Nanobody design against an ArsR family transcriptional regulator

The target is an ArsR family transcriptional regulator from the Terrabacteria group: MNNQVPSLKEVDRLIHEPSRSIILAILNVIPKADFLYLQRETDLTKGNLTIHLSKLEDAGYIQIEKTYLEKRLLTVCKITNKGRKAFKTYLEQLKQFIDDTK

The starting binder is a nanobody, numbered sequentially along its chain: QVQLVESGGSLVQPGGSLRLSCAASGRTSSIDVMGWFRQAPGKEREFVAAIIWSGGDTNYADSAKGRFTLSRDNTKNTVYLQMNSLKPDDTAVYYCAAMGWFASLSKAKYYDYWGQGTQVTVSS

The predicted pose of the binder on its target:
Amino acid sequence: MNNQVPSLKEVDRLIHEPSRSIILAILNVIPKADFLYLQRETDLTKGNLTIHLSKLEDAGYIQIEKTYLEKRLLTVCKITNKGRKAFKTYLEQLKQFIDDTK
Amino acid sequence: QVQLVESGGSLVQPGGSLRLSCAASGRTSSIDVMGWFRQAPGKEREFVAAIIWSGGDTNYADSAKGRFTLSRDNTKNTVYLQMNSLKPDDTAVYYCAAMGWFASLSKAKYYDYWGQGTQVTVSS
């Protein structure tokens, strides 16, 4: 099934969203990061970050844990193997789309 | 400290509808998430639905999707679980829960505050 027009129809729509793609990009490099770090790096509101993290967890792309470190409460996010594979596939599809537009 | 009070549990026939309410009081400004869990006899407590307090976005267990709707009254610190097309398998004690610091929505261990539960029975 060859598509002569560049297309993103088959990309993972959960990942193909500005905030969620950035979150996965960060976690792909820093595989374990707390909520506050992610909030600073993404510049998202607490509510928006919460929504995006919960959607990524529902898909199995990240794990979210609440833990105590030195009696401080932390929400920690970690990319899963499923999440890494899905993000890699997404990046390959974006690269193909860019190449096709030339 | 947050207190949660459920209401609305009842006996209904299969196919029927029921609306549960959960009123939050106390330091409610500290709540990130409110949700519903349920526990049938001999089973573990299971996630039903949750609403993210800032913005009102909802998340549903697969068993609830399409049949249950979680909503909130922005002015009353109250959430509502509208349950439609009820089945005998929905029979359980329904617990309202709240999470003071965001974590996984579907894991009961991360909810800091719990109501006493309200019984829902679906039987002919």
């Amino acid at each position: 099934m060859n598509n002569q027009v560049p297309s993103l129809k088959e990309v993972d729509r959960l990942i193909h969203e500005p905030s969620r793609s950035i979150i996965l990009a960060i976690l792909n490099v820093i595989p374990k990061a707390d909520f506050l770090y992610l909030q600073r790096e993404t510049d998202l509101t607490k509510g928006n970050l919460t929504i995006h993290l919960s959607k990524l967890e529902d898909a199995g792309y990240i794990q979210i844990e609440k833990t105590y470190l030195e009696k401080r409460l932390l929400t920690v996010c970690k990319i899963t193997n499923k999440g890494r594979k899905a993000f890699k596939t997404y990046l390959e599809q974006l690269k193909q789309f860019i190449d096709d537009t030339k | 400290q947050v207190q949660l009070v459920e209401s609305g549990g009842s006996l209904v026939q299969p196919g029927g509808s029921l609306r549960l309410s959960c009123a939050a009081s106390g330091r409610t400004s500290s709540i990130d998430v409110m949700g519903w869990f349920r526990q049938a006899p001999g089973k573990e407590r299971e996630f039903v639905a949750a609403i993210i307090w800032s913005g009102g976005d909802t998340n549903y267990a697969d068993s609830a999707k399409g049949r249950f709707t979680l909503s909130r009254d922005n002015t009353k610190n109250t959430v509502y679980l509208q349950m439609n097309s009820l089945k005998p398998d929905d029979t359980a004690v329904y617990y309202c829960a709240a999470m003071g610091w965001f974590a996984s929505l579907s894991k009961a261990k991360y909810y800091d505050y719990w109501g006493q539960g309200t019984q829902v029975t679906v039987s002919s």

All structures and binding outcomes here are computer predictions, not measurements.

Trial 1 makes S104I in the binder's CDR3, where Ser104 hydrogen bonds to the target's Glu57. The variant is predicted to bind more loosely than the incumbent, the best design so far, which here is the starting one. It has no reliable modelled pose. Isoleucine's side chain cannot hydrogen bond, so it probably makes a poor neighbor for a carboxylate.

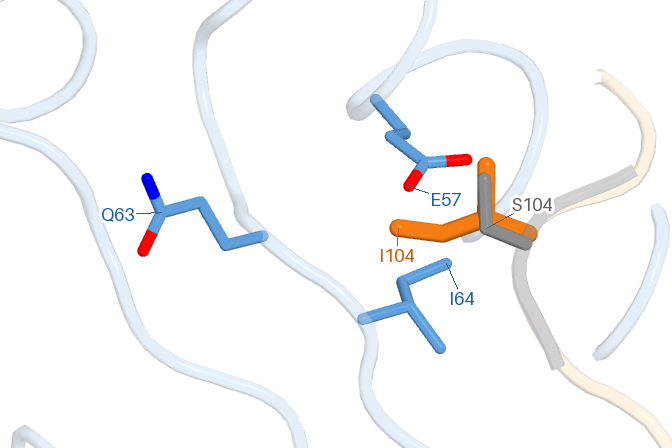
S104I is laid onto the earlier pose near target Glu57, Gln63 and Ile64, with the old side chain gray, the new one orange and target residues blue. Dashes in these pictures mark polar contacts in a single prediction; the text follows the consensus of the predictions, so the two can differ.

Trial 2 replaces the same serine, the partner of target Glu57, through S104R. Introducing arginine lowers the predicted affinity, and the binder's placement is uncertain. Its charge should suit glutamate, so the long side chain may simply not fit.

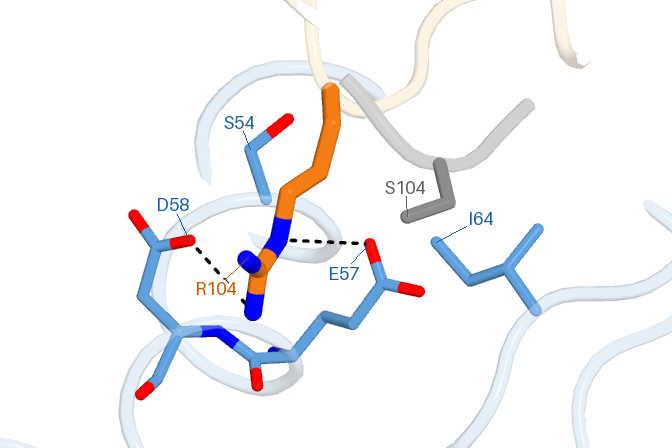
S104R is shown with target Ser54, Glu57, Asp58 and Ile64.

Trial 3 combines I52S/A103H. Ile52 in CDR2 rests against the target's Thr50 and Ile51, and Ala103 in CDR3 against its Lys66. With both mutations, binding is expected to decrease, and no dependable pose emerges. Serine gives up nonpolar surface while histidine adds bulk, and either could be responsible.

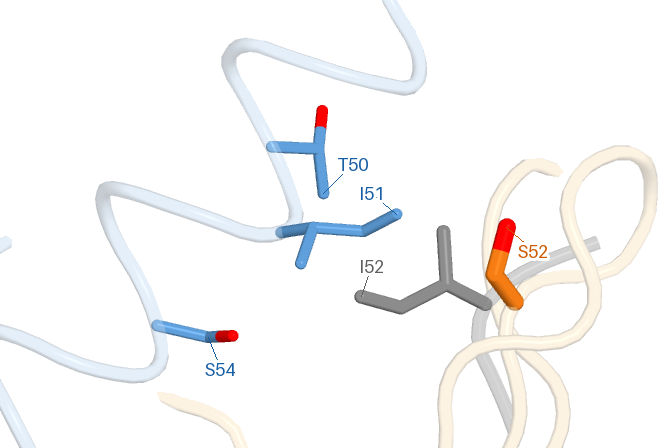
I52S is laid onto the earlier pose beside target Thr50, Ile51 and Ser54.

Trial 4 tests F102E. In CDR3, Phe102 lies against the target's Phe35, Thr50, Leu53, Ile64 and Thr75, and its backbone hydrogen bonds to Thr75. The mutation seems to hurt predicted binding, and the complex cannot be modelled with confidence. Putting a charge into this largely nonpolar patch probably costs hydration without replacing the ring's packing.

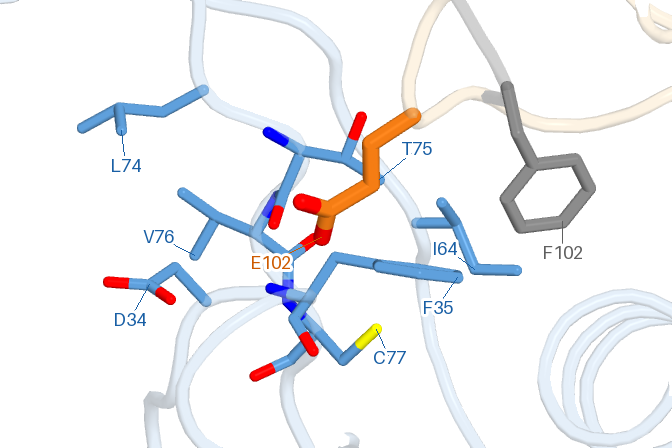
F102E is laid onto the earlier pose near target Phe35, Ile64 and Thr75.

Trial 5 changes that phenylalanine and its neighbor with W101R/F102D. Trp101 packs against the target's Lys66 and Leu73, hydrogen bonds to Thr75, and bonds to Lys66 through its backbone. Following these mutations, predicted binding is reduced and the pose is unresolved. Trading both aromatic rings for charges plausibly strips the interface of its nonpolar core, though their shares cannot be separated.

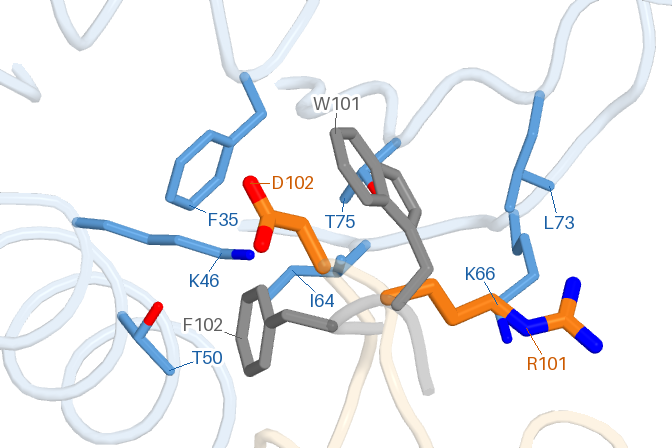
W101R/F102D is laid onto the earlier pose near target Phe35, Lys66, Leu73 and Thr75.

Trial 6 makes A103Q alone, replacing the methyl group that touches target Lys66. This binder is likely looser than the incumbent, and its position is not well determined. Together with the earlier histidine variant, this suggests little room at position 103.

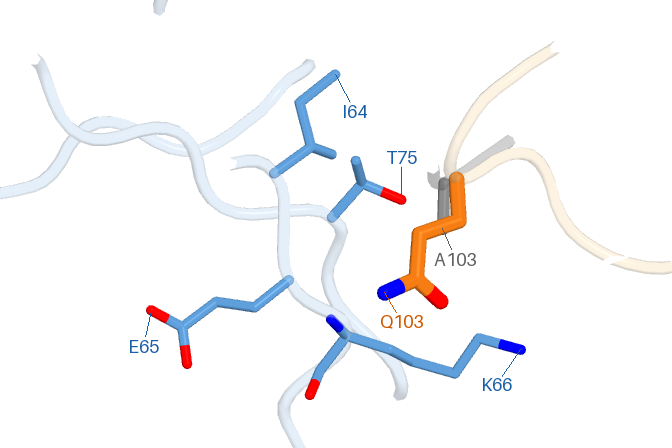
A103Q is shown with target Ile64, Glu65, Lys66 and Thr75.

Trial 7 pairs F102A/D112G, removing the ring that meets target Phe35 and the CDR3 aspartate that forms a salt bridge with target Lys66. Introducing the pair lowers the predicted affinity and leaves no trustworthy pose. Lost packing, lost charge pairing or both could account for it.

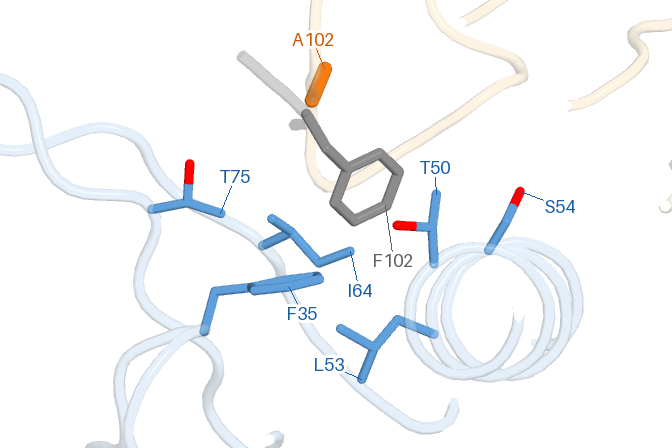
F102A is shown with target Phe35, Thr50, Leu53, Ile64 and Thr75.

Trial 8 makes S104N, again replacing the serine bonded to target Glu57. Binding is expected to increase greatly, and this design becomes the incumbent. Asn104 packs against the target's Ser54 and Glu57 and hydrogen bonds to both Glu57 and Asp58. A compact, neutral amide can donate hydrogen bonds to neighboring carboxylates, which probably explains the gain.

The surrounding interface also shifts. The binder's Ile52 moves from target Ile51 to Gly47, and its Trp101 exchanges packing on target Lys66 for Leu36 and Lys46. The binder's Asp32, in CDR1, loses its salt bridge to target Lys46.

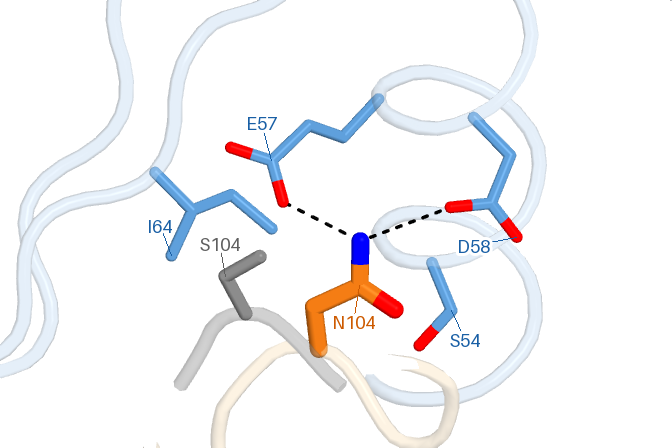
S104N is shown with target Ser54, Glu57, Asp58 and Ile64.

Trial 9 makes N104D, changing the amide that bonds to target Glu57 and Asp58. The mutation seems to hurt predicted binding severely, with no settled pose. Aspartate has nearly the same shape, but it lacks the donor group and is likely repelled by the target's acidic side chains.

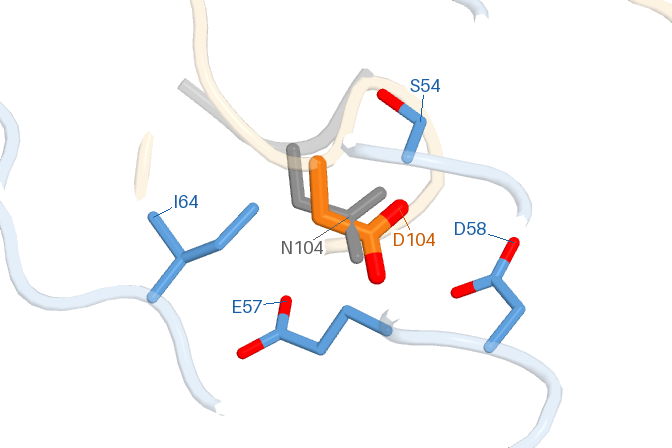
N104D is laid onto the earlier pose near target Ser54, Glu57 and Asp58.

Trial 10 tests L105A in CDR3. In the incumbent, Leu105 covers the target's Thr50 and Ile51, and its backbone hydrogen bonds to Ser54. Following the mutation, predicted binding is reduced. Ala105 only grazes target Ser54, and the binder's Trp101 shifts from target Leu36 and Lys46 toward Glu65 and Lys66. Leucine's reach probably matters for covering this helix surface.

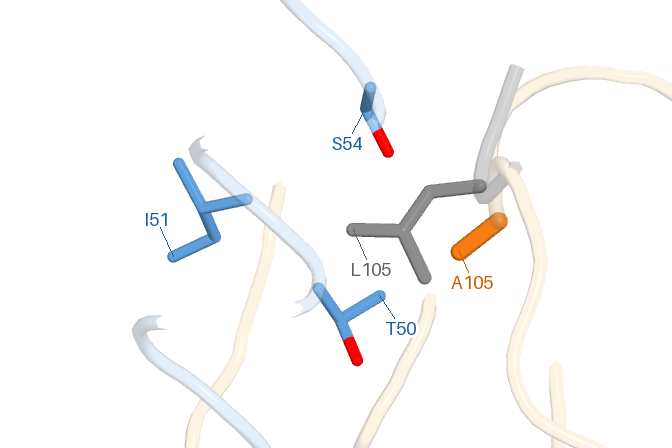
L105A is shown with target Thr50, Ile51 and Ser54.

Trial 11 combines D57Y/N104L. The binder's Asp57, in CDR2, touches target Ile51, while Asn104 bonds to target Glu57 and Asp58. The variant is likely to bind far more loosely than the incumbent and has no convincing pose. Losing the amide's hydrogen bonds would fit the other results at position 104, but the bulky tyrosine may contribute.

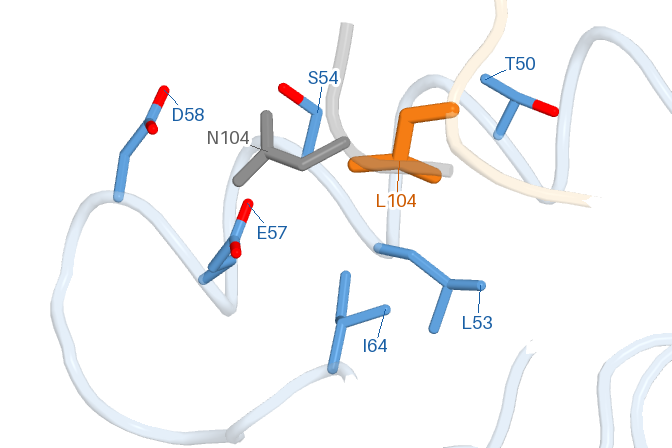
N104L is shown with target Thr50, Ser54, Glu57 and Asp58.

Trial 12 makes S106I in CDR3, where Ser106 hydrogen bonds to target Asp58. Introducing isoleucine lowers the predicted affinity. Ile106 touches Asp58 without bonding to it, and the binder's Asp57 moves from target Ile51 to Thr45 and Gly47. The likely cost is the missing hydroxyl, which leaves the target's carboxylate beside a hydrocarbon.

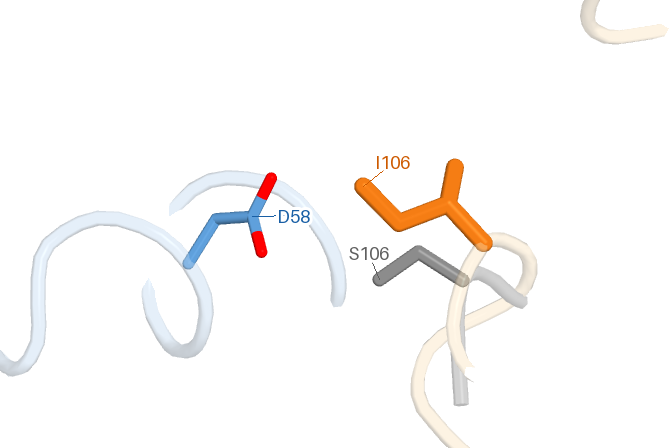
S106I is shown with target Asp58.

Trial 13 tests M99E at a CDR3 methionine that only brushes target Lys66. Binding is expected to decrease sharply, and the modelled arrangement is unreliable. So faint a contact does not explain this. Met99 may support the loop's shape, a role that a charged residue could fill poorly.

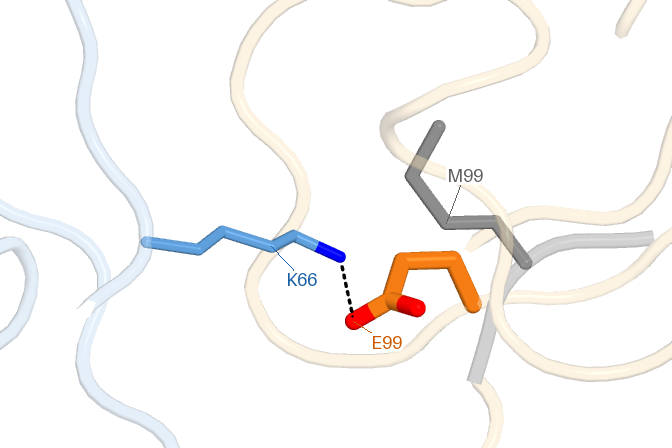
M99E is shown with target Lys66.

Trial 14 pairs T58A/F102Y. The binder's Thr58, in CDR2, has marginal contact with target Ile51. Phe102 now packs against target Phe35, Lys46 and Thr50 and retains its backbone bond to Thr75. The pair seems to matter little for predicted binding, and the incumbent stays. Both new residues reproduce the old contacts, although the binder's Asp57 leaves target Ile51 and its Trp101 leaves target Lys46. Keeping an aromatic ring at 102 appears to preserve the fit.

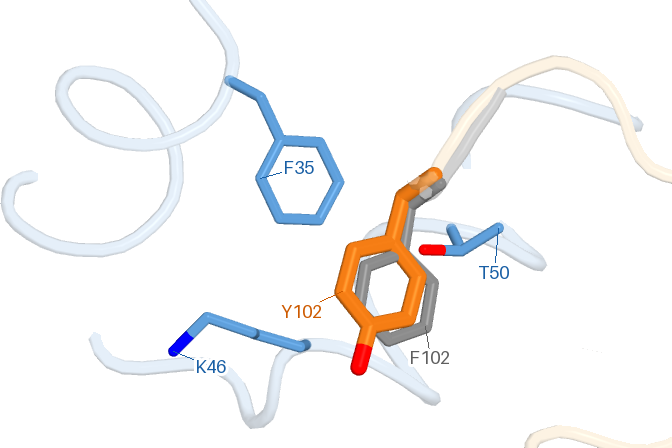
F102Y is shown with target Phe35, Lys46 and Thr50.

Trial 15 makes I52L, replacing the isoleucine that sits against target Gly47 and Thr50. Following this mutation, predicted binding is reduced. Leu52 keeps Gly47 but misses Thr50, and the binder's Trp101 loses target Lys46. Since these side chains are isomers, the position of the branch probably matters.

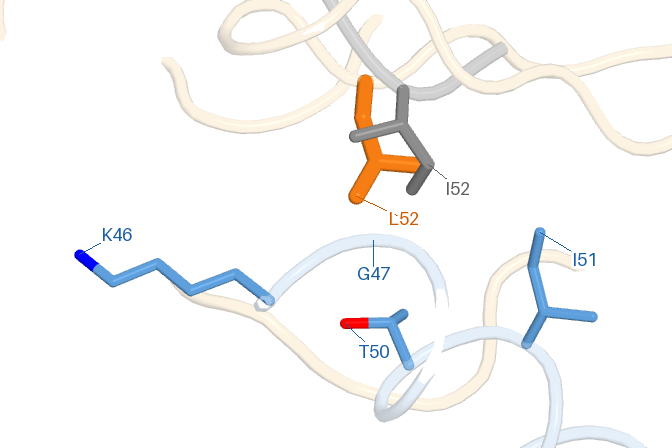
I52L is shown with target Lys46, Gly47, Thr50 and Ile51.

Trial 16 puts a ring against the same target residues, Gly47 and Thr50, with I52H. This binder is likely much looser than the incumbent. His52 keeps both contacts, and elsewhere the binder gains hydrogen bonds while losing some packing on target Ile51 and Lys46. The contacts do not explain so large a drop, though a flat, polar ring may fit less snugly than isoleucine.

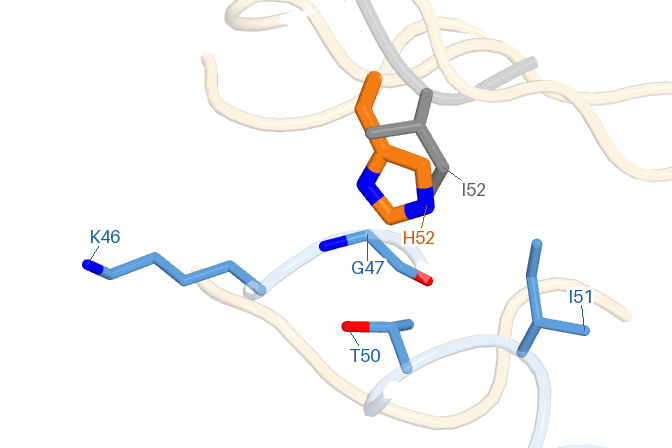
I52H is shown with target Lys46, Gly47, Thr50 and Ile51.

Trial 17 combines S106T/Y110H in CDR3. Ser106 hydrogen bonds to target Asp58. Tyr110 bonds to the backbone of target Ile64, packs against target Lys66, and bonds to that lysine through its own backbone. Introducing the pair raises the predicted affinity, and both mutations enter the incumbent. Thr106 keeps the bond to Asp58 and adds packing, while His110 keeps the Lys66 contacts but not the Ile64 bond. Threonine may help by offering a methyl group along with the hydroxyl, but neither mutation is tested alone.

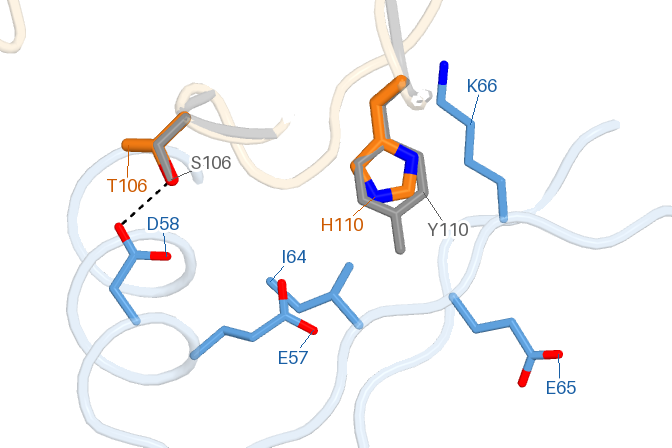
S106T/Y110H is shown with target Glu57, Asp58, Ile64, Glu65 and Lys66.

Trial 18 tests G100H at a CDR3 glycine with no persistent target contact. Binding is expected to increase, and the mutation is carried forward. His100 packs against target Leu73, and its backbone hydrogen bonds to target Lys66 as Trp101's backbone lets go. With that bond merely changing hands, the gain probably comes from new packing or a less flexible loop.

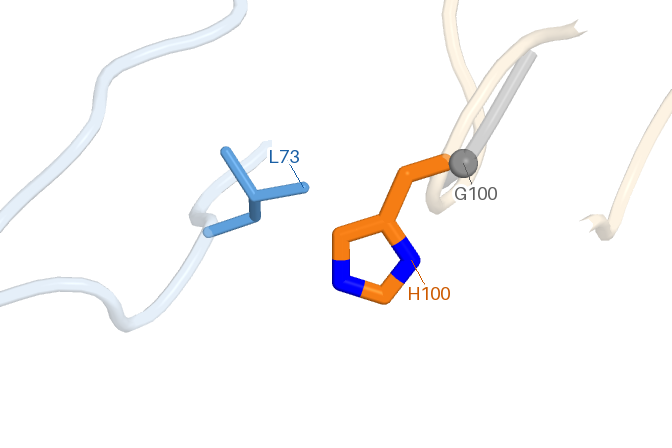
G100H is shown with target Leu73.

Trial 19 makes I52Q, at the residue packed against target Gly47 and Thr50. The mutation seems to hurt predicted binding. Gln52 retains both contacts and adds a hydrogen bond to Gly47's backbone, but the binder's Asp57 and Leu105 lose target Ile51, and its Trp101 loses target Lys46. The added bond apparently cannot replace the fit of isoleucine's compact, nonpolar shape.

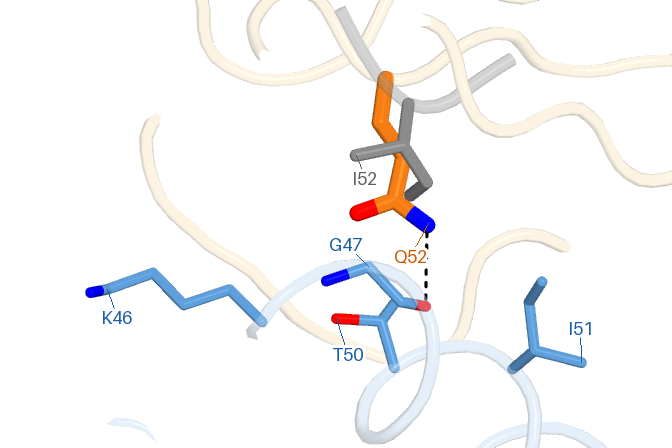
I52Q is shown with target Lys46, Gly47, Thr50 and Ile51.

The best design carries G100H/S104N/S106T/Y110H. It has a confidently modelled interface and is predicted to bind far better than the start: QVQLVESGGSLVQPGGSLRLSCAASGRTSSIDVMGWFRQAPGKEREFVAAIIWSGGDTNYADSAKGRFTLSRDNTKNTVYLQMNSLKPDDTAVYYCAAMHWFANLTKAKHYDYWGQGTQVTVSS

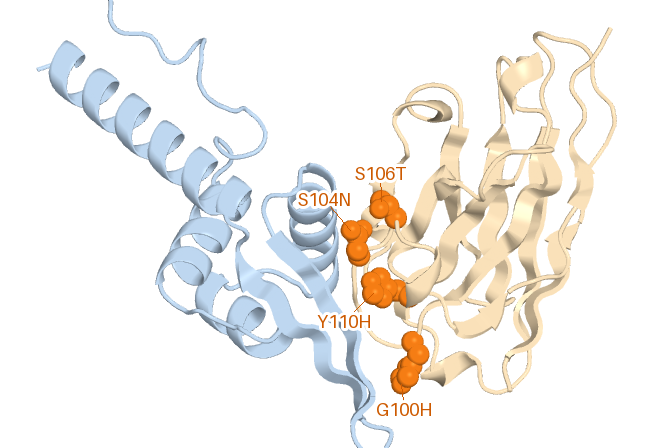
The final complex shows the target in pale blue and the binder in pale orange, with side chains that differ from the start as orange spheres.

The predictions favor a binder whose CDR3 covers the target's nonpolar surface with rings. Trp101 meets target Leu36, Lys46 and Leu73, His100 adds packing on Leu73, and phenylalanine or apparently tyrosine at 102 meets target Phe35, Lys46 and Thr50. Along the target helix from Gly47 to Ile51, they favor the particular aliphatic shapes of Ile52 and Leu105.

At the target's acidic Glu57 and Asp58, they favor small, neutral hydrogen bond donors, with asparagine at 104 and a hydroxyl at 106. The final model also pairs the binder's Lys107 with target Asp58. Target Lys66 is held by a small Ala103, backbone bonds from binder positions 100 and 110, and a salt bridge from Asp112.

The predictions disfavor acidic residues at binder positions 99, 102 and 104, bulk at 103, arginine at 104, purely nonpolar side chains at 104 or 106, alanine at 105, and every tested replacement of Ile52.